Engineer: The target is the EIIB type-3 domain of the PTS system lactose-specific EIICB component from Staphylococcus epidermidis.

Target sequence: QTNVLVLCAGGGTSGLLANALNKAAEEYEVPVKAAAGGYGAHMDIMKDYQLIILAPQVASNFEDIKQDTDRLGIKLAKTEGAQYIKLTRDGEAALEFVKQQFNN

Starting nanobody sequence: EVQLVESGGGLVQPGGSLRLSCAASGFSFSLSYMSWVRQAPGKGLEWVATIGFLDSDKDYVDSVKGRFTISRDNAKKSLYLQMNSLRAEDTAVYYCAKTHYSTGEIESRGQGTLVTVSS

Modelled complex:
Amino acid sequence: QTNVLVLCAGGGTSGLLANALNKAAEEYEVPVKAAAGGYGAHMDIMKDYQLIILAPQVASNFEDIKQDTDRLGIKLAKTEGAQYIKLTRDGEAALEFVKQQFNN
Amino acid sequence: EVQLVESGGGLVQPGGSLRLSCAASGFSFSLSYMSWVRQAPGKGLEWVATIGFLDSDKDYVDSVKGRFTISRDNAKKSLYLQMNSLRAEDTAVYYCAKTHYSTGEIESRGQGTLVTVSS
Repeated sequence: QTNVLVLCAGGGTSGLLANALNKAAEEYEVPVKAAAGGYGAHMDIMKDYQLIILAPQVASNFEDIKQDTDRLGIKLAKTEGAQYIKLTRDGEAALEFVKQQFNN
Repeated sequence: EVQLVESGGGLVQPGGSLRLSCAASGFSFSLSYMSWVRQAPGKGLEWVATIGFLDSDKDYVDSVKGRFTISRDNAKKSLYLQMNSLRAEDTAVYYCAKTHYSTGEIESRGQGTLVTVSS
């Protein structure tokens, strides 16, 4: 199973992508489970995930987080505003985005 | 409608290699669990290999581990089986199959391609 953590600044927008991923995972019957979390508290839980996706509001923290994710063997991706909105509305595209992070 | 078309079968000597291909259409190929299954003459179907959601999620029947490699090209909607170190026991019709994630049941399969390994 691929556990995905979506991080945002705390406004709840990470829940939109996490929900889209979970709904699509059920629909397409793929082993993806997503959770939402706030940037800052992520260090306590990030070990439980194989991929962390940064919502646009926290994408500028990419290089800071990457040091930790590289050390722990966790994949890290960031999103742009328009891209993020597309992914929250198109669960197949969201699952493809997740899959692509493991082919890099 | 789901279509799966296998190719690449043929006659090969023991120890030889073949690469099977499967062209897929009519479904979300990149998100689907894809498998190779085979049927030896007069026998039932045997599962050979599966590739999951992540291309690294591969599993094989014990008798082919280390010899066969399943792979996919999602852009070309194609599934492959690289078969090395072939043995007479590998003689079978090989089918490309779309399989159910949780049960492994075949949802769709192609017409098959014959592989004959002559001793």

Analyst: All structures and binding changes here are computed predictions, not laboratory measurements.

Engineer: Numbering each chain sequentially, the first candidate is p.Asp55Gln, in the binder's CDR2. How does it fare?

Analyst: Predicted binding is weaker than for the starting design, which remains the parent, meaning the best design so far. The replacement trades a negative charge for a longer, neutral amide. Neither version has a reliable placement on the target, so contacts cannot explain the difference.

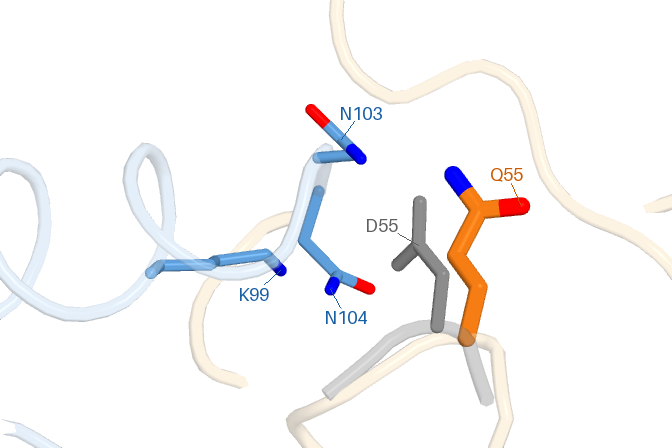
Close-up of p.Asp55Gln, with the old side chain in gray, the new one in orange, and target Lys99, Asn103 and Asn104 in blue. These views use one predicted model apiece and draw its polar contacts as dashes; some don't hold up in repeat predictions, and the text doesn't count them.

Engineer: What about p.Phe53Asp, in the same loop?

Analyst: It is predicted to be deleterious. A large aromatic ring gives way to a small carboxylate, which is costlier to bury. That could matter, but the binding position is uncertain both before and after.

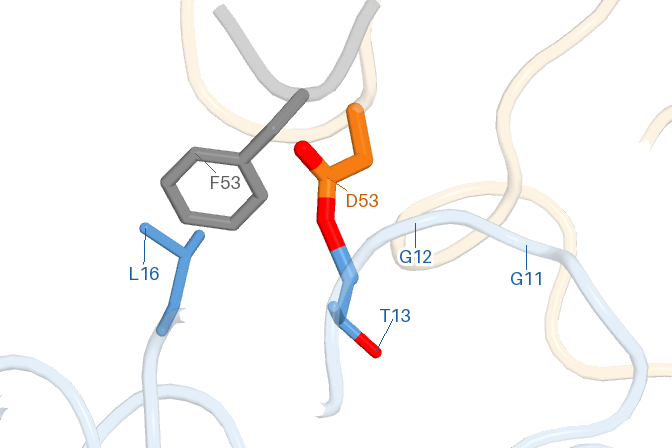
Close-up of p.Phe53Asp, with the old binder laid onto the new pose, showing target Gly11, Gly12, Thr13 and Leu16.

Engineer: And p.Leu54Val, next door?

Analyst: The modelled interaction gets weaker. Valine is still hydrophobic, but it is shorter and branches closer to the backbone. Without a trustworthy complex, I cannot say whether the lost reach is responsible.

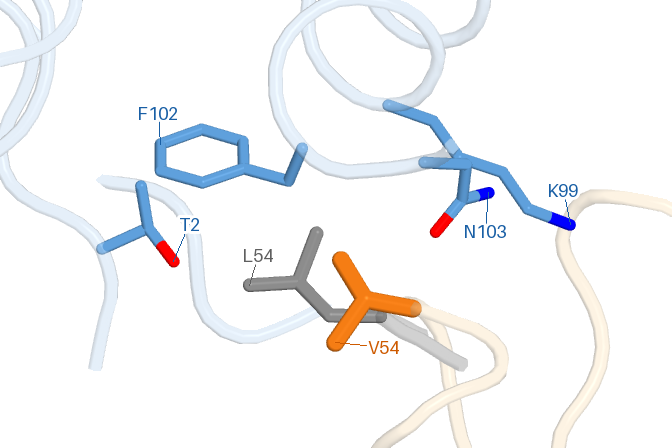
Close-up of p.Leu54Val with target Thr2, Lys99, Phe102 and Asn103.

Engineer: Over in CDR1, what does p.Ser30Lys do?

Analyst: That candidate is predicted to bind more weakly. A small hydroxyl side chain becomes long and positively charged. The binder still has no dependable orientation, so the cause stays open.

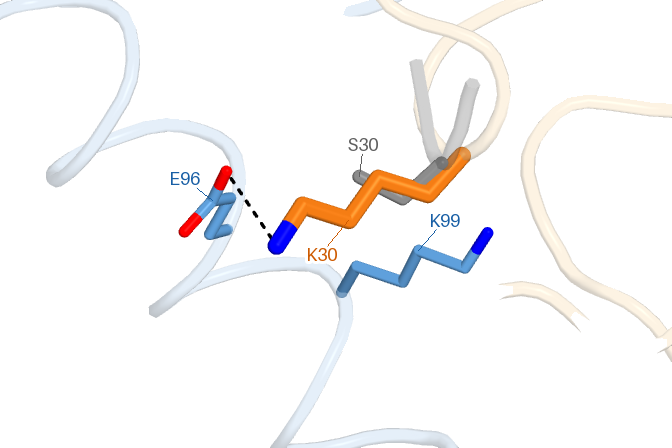
Close-up of p.Ser30Lys with target Glu96 and Lys99.

Engineer: How does p.Leu31Gln, also in CDR1, compare with the parent?

Analyst: Its predicted binding is weaker. Glutamine keeps roughly the bulk of leucine while making the tip polar. Hydrophobic character may be useful here, though neither structure is certain enough to show why.

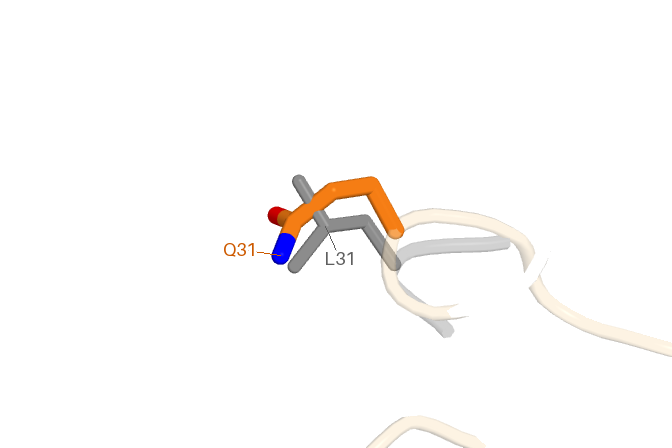
Close-up of p.Leu31Gln, with the old binder laid onto the new pose and no target residue near enough to draw.

Engineer: What happens with p.Tyr33Thr + p.Phe53His, spanning CDR1 and CDR2?

Analyst: Together they are predicted to be deleterious. Position 33 loses its ring, and position 53 takes a smaller, more polar one. There are no reliable contacts to compare, and the effects of the two replacements cannot be separated.

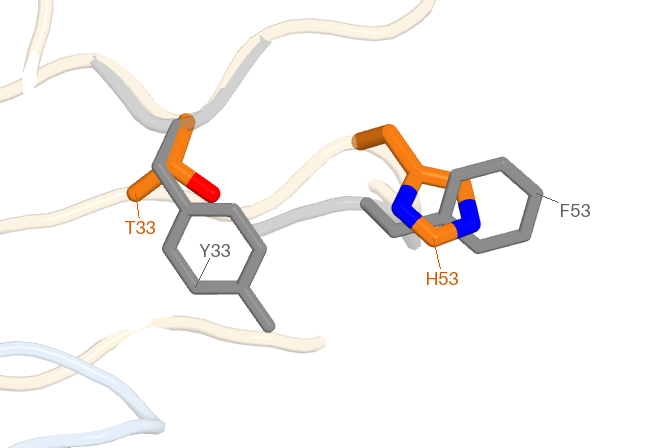
Close-up of p.Tyr33Thr + p.Phe53His, with the old binder laid onto the new pose and no target residue near enough to draw.

Engineer: And p.Ser30Gln?

Analyst: The modelled interaction gets weaker, so the starting design is still the parent. Both lysine and glutamine are longer than serine, which hints that size matters at position 30, but the placement remains unresolved.

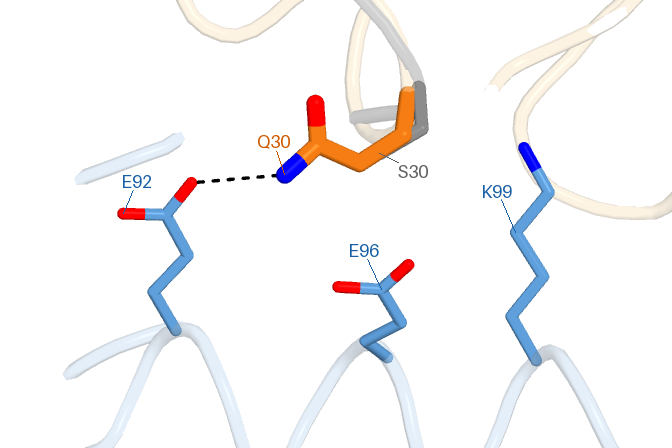
Close-up of p.Ser30Gln with target Glu92, Glu96 and Lys99.

Engineer: In CDR3, what does p.Glu107Arg do?

Analyst: Predicted binding is stronger, and this candidate becomes the parent. Where there was no reliable placement, the binder now settles on the target, with its Arg107 forming a salt bridge to Glu29 in a target loop. A glutamate in that spot would offer negative charge to an acidic partner, so the reversal plausibly turns repulsion into attraction.

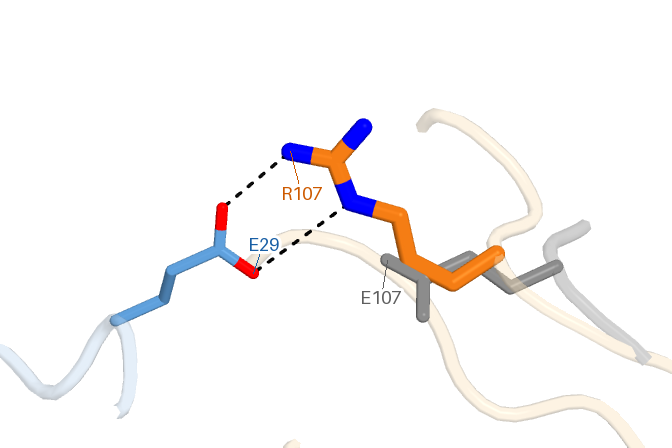
Close-up of p.Glu107Arg with target Glu29.

Engineer: On that parent, how does p.Leu31Arg fare?

Analyst: It is predicted to bind far more weakly. The parent's Leu31 rests against target Tyr28, Leu95 and Glu96, all in helices. With arginine, the binder no longer has a credible docking position. The target's ring and leucine probably suit a compact hydrocarbon better than a long charged group, even with a glutamate nearby.

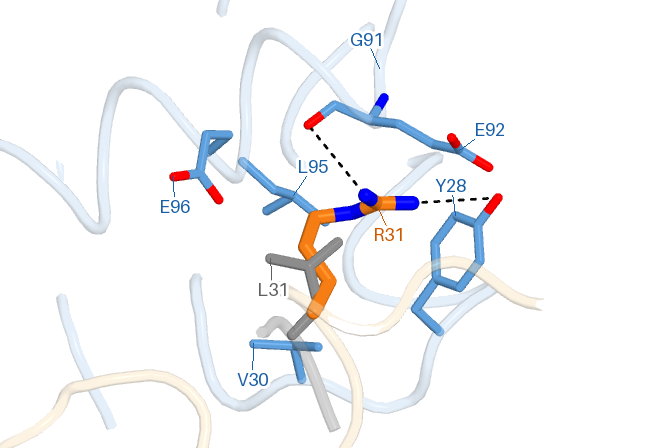
Close-up of p.Leu31Arg with target residues including Tyr28, Glu92, Leu95 and Glu96.

Engineer: What about p.Ser28Asn, earlier in CDR1?

Analyst: It is predicted to be neutral, and the parent keeps serine. Either side chain lies against target Tyr28 and hydrogen-bonds to target Glu92, so both small polar residues seem able to do the job. Elsewhere, binder Ser30 gains a hydrogen bond to target Lys99, while binder Phe53 loses contact with target Pro31.

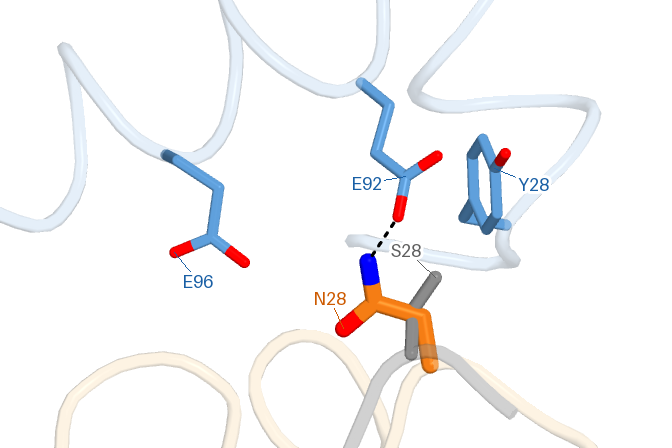
Close-up of p.Ser28Asn with target Tyr28, Glu92 and Glu96.

Engineer: And p.Lys58Ile, in CDR2?

Analyst: The modelled interaction gets stronger, so Ile58 joins Arg107 in the parent. Neither lysine nor isoleucine makes a lasting contact with the target, and binder Phe53 loses its packing against target Pro31. The contacts do not explain the gain. Exchanging a flexible, charged side chain for a branched hydrophobic one might act indirectly through the loop's shape.

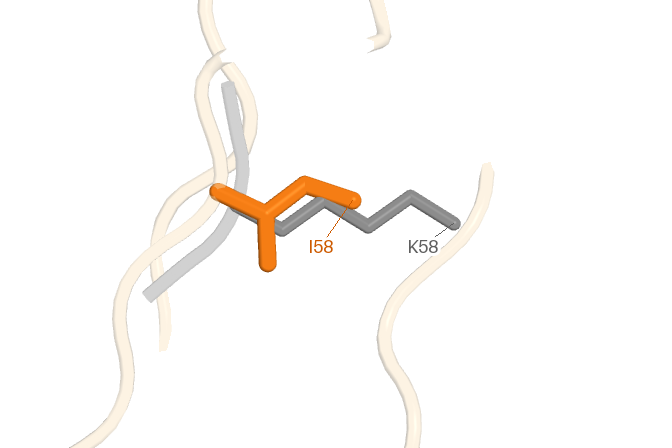
Close-up of p.Lys58Ile, with no target residue near enough to draw.

Engineer: What comes of p.Leu31Phe + p.Asp55Ile?

Analyst: Predicted binding is weaker. Binder Phe31 keeps leucine's partners, target Tyr28, Leu95 and Glu96, and also reaches Glu92. Binder Asp55 had a salt bridge to target Lys99, whereas Ile55 only grazes target Asn104.

The neighbours change too. Binder Ser30 loses its hydrogen bond to target Glu96, and binder Phe53 loses both its packing with target Val98 and its backbone hydrogen bond to target Lys99. The missing charge pair, the bulkier ring or both could be responsible.

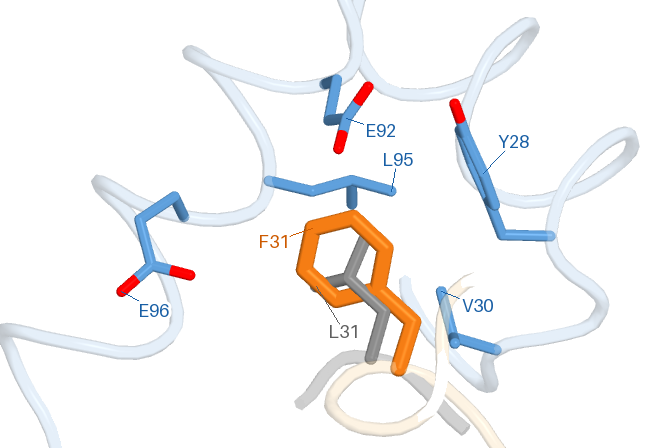
Close-up of p.Leu31Phe with target Tyr28, Val30, Glu92, Leu95 and Glu96.

Engineer: How about p.Leu31Pro?

Analyst: It is predicted to be strongly deleterious. Leucine's fit against target Tyr28, Leu95 and Glu96 gives way to a complex with no dependable arrangement. Proline has less reach, restricts the backbone and lacks an amide hydrogen, so it may both remove packing and distort CDR1.

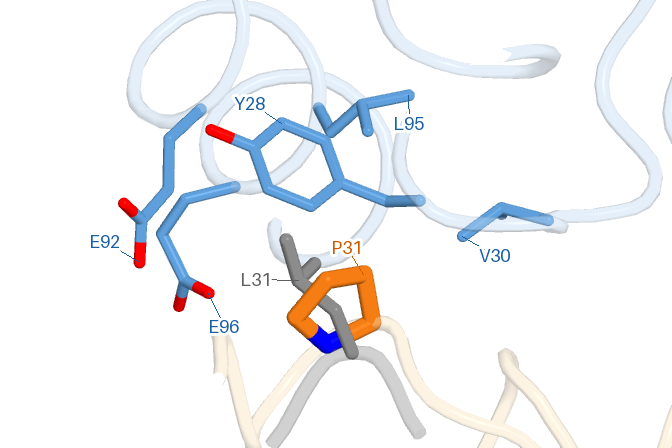
Close-up of p.Leu31Pro with target Tyr28, Val30, Glu92, Leu95 and Glu96.

Engineer: What happens with p.Ser32Ala + p.Tyr33Thr, both in CDR1?

Analyst: This candidate is predicted to bind far more tightly, and both replacements enter the parent. Position 32 has no persistent target contact as either serine or alanine. Binder Tyr33 lay against target Pro31; the smaller Thr33 gives up that contact, and binder Phe53 regains it.

Removing the tyrosine ring may let Phe53 settle better against the target loop. That is a tentative reading, since Phe53 has lost this contact before without an apparent penalty. Neither replacement can take the credit alone, and Thr33 was also in the earlier pair with His53 that weakened predicted binding.

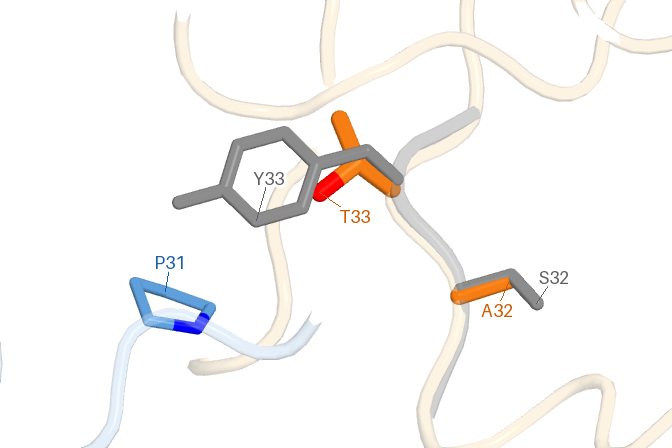
Close-up of p.Ser32Ala + p.Tyr33Thr with target Pro31.

Engineer: In CDR3, how does p.Lys98Asn fare?

Analyst: The modelled interaction gets weaker. Binder Lys98 only brushes target Glu29, and asparagine makes no sustained contact, although binder His100 gains a hydrogen bond to that glutamate. Charges attract over a distance, so lysine may help near this acidic residue without forming a salt bridge.

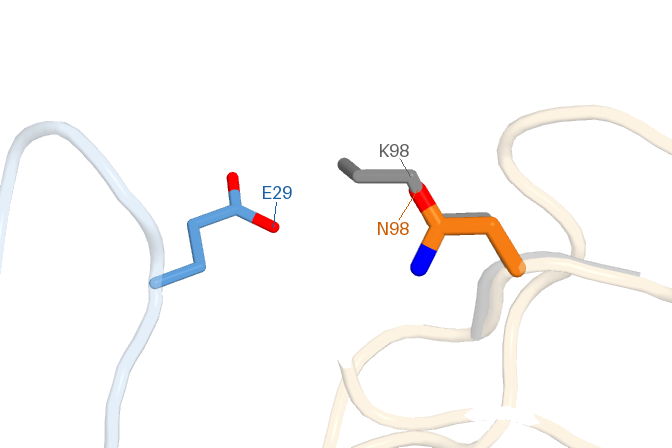
Close-up of p.Lys98Asn with target Glu29.

Engineer: And p.Ser30Gln + p.Leu31His?

Analyst: Predicted binding is much weaker. The parent's Ser30 hydrogen-bonds to target Glu96 and has a backbone hydrogen bond with target Lys99, but glutamine merely skims both. Binder His31 packs against target Tyr28, Val30, Glu92 and Leu95, and hydrogen-bonds to Glu96 where leucine packed on it.

Binder Ser28 also loses its bond to target Glu92, and binder Phe53 its contact with target Val98. A longer side chain and a polar ring seem to unsettle a close fit, though their shares are unknown.

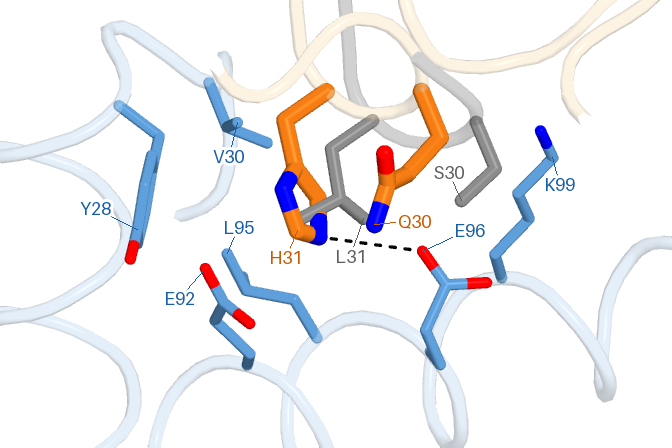
Close-up of p.Ser30Gln + p.Leu31His with target residues including Tyr28, Leu95, Glu96 and Lys99.

Engineer: What does p.Leu31Lys do?

Analyst: The modelled interaction gets much weaker. Lysine still lies against target Tyr28 and Leu95, adds Glu92, and forms a salt bridge with Glu96. However, binder Ser30 loses its hydrogen bond to that same glutamate, and binder Phe53 comes away from target Val98. The new charge pair apparently cannot repay the disturbed neighbours and the cost of putting a charge on a partly hydrophobic patch.

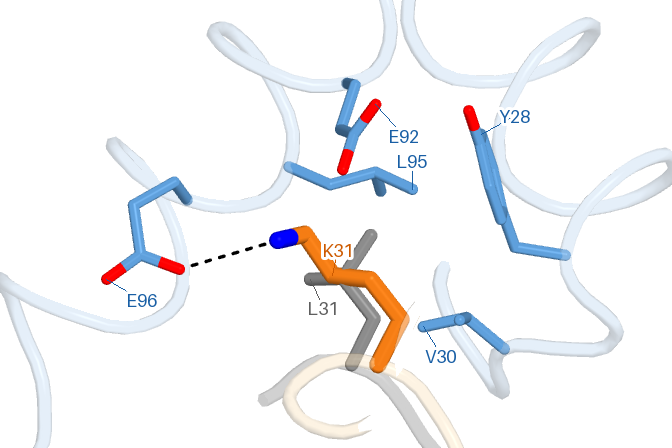
Close-up of p.Leu31Lys with target Tyr28, Val30, Glu92, Leu95 and Glu96.

Engineer: How does p.Ser28Val + p.Leu31Arg compare?

Analyst: It is predicted to bind far more weakly. The parent's Ser28 and Leu31 sit against the target's helices, but this candidate cannot be placed with confidence. Valine lacks the hydroxyl for bonding to target Glu92. Still, Arg31 alone had a similar effect on an earlier parent, so it may be sufficient here.

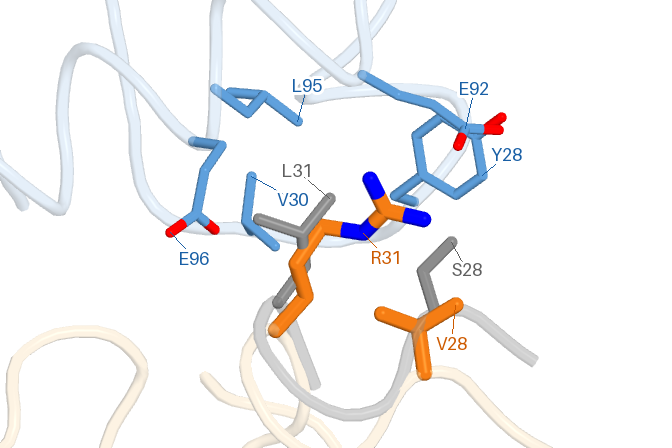
Close-up of p.Ser28Val + p.Leu31Arg with target Tyr28, Val30, Glu92, Leu95 and Glu96.

Engineer: What about p.Ser28Asn + p.Arg107Asp?

Analyst: The pair is predicted to be strongly deleterious. Binder Asn28 keeps the hydrogen bond to target Glu92 and adds one to Glu96, but leaves target Tyr28. The salt bridge from binder position 107 to target Glu29 disappears, and aspartate finds no stable partner, though binder His100 gains a hydrogen bond to Glu29. Since Asn28 alone was neutral on an earlier parent, the charge reversal is the likelier cause.

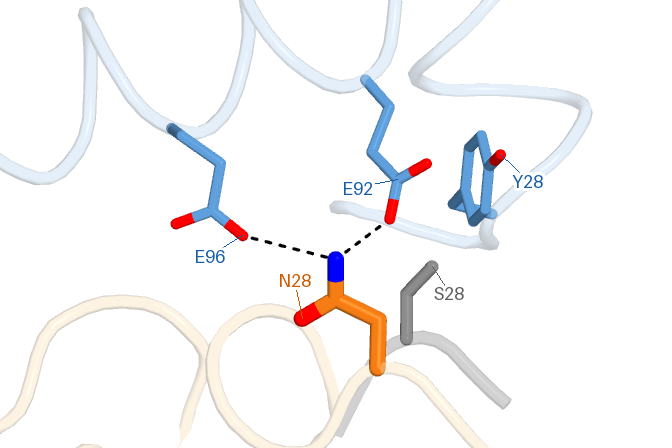
Close-up of p.Ser28Asn with target Tyr28, Glu92 and Glu96.

Engineer: Which design comes out best overall?

Analyst: The one carrying p.Ser32Ala + p.Tyr33Thr + p.Lys58Ile + p.Glu107Arg. It has a confidently modelled interface and is predicted to bind far more tightly than the starting design.

Its sequence: EVQLVESGGGLVQPGGSLRLSCAASGFSFSLATMSWVRQAPGKGLEWVATIGFLDSDIDYVDSVKGRFTISRDNAKKSLYLQMNSLRAEDTAVYYCAKTHYSTGEIRSRGQGTLVTVSS

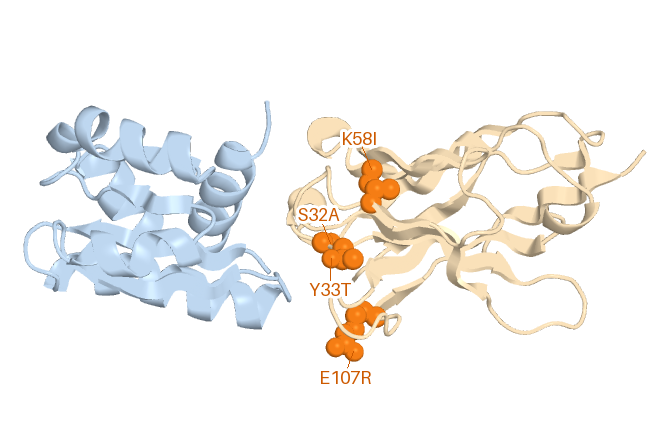
The whole final complex, with the target in pale blue, the binder in pale orange, and side chains that differ from the start as orange spheres.

Engineer: So what does this target want from a binder?

Analyst: In CDR1, the predictions favor small polar residues beside a compact hydrophobic one. Binder Ser28 bonds to target Glu92, with asparagine tolerated, and binder Ser30 bonds to target Glu96 and Lys99. Binder Leu31 fits against target Tyr28, Leu95 and Glu96.

In CDR2, they favor hydrophobic packing next to an acid. Binder Phe53 covers target Val30, Pro31, Val32, Val98 and Lys99, and binder Leu54 meets target Lys99 and Phe102. Binder Asp55 pairs with that lysine, which also lies near the like charge of binder framework Arg72.

In CDR3, they favor positive charge near target Glu29, from binder Arg107 and probably Lys98. Binder His100 and Tyr101 pack against the same target loop. Away from direct contact, they favor binder Ile58, and Ala32 together with Thr33.

The predictions argue against an acid at binder position 107, longer side chains at 30, and giving up Phe53, Leu54 or Asp55. At 31, they disfavor positive, polar and proline replacements, even one that gains a salt bridge.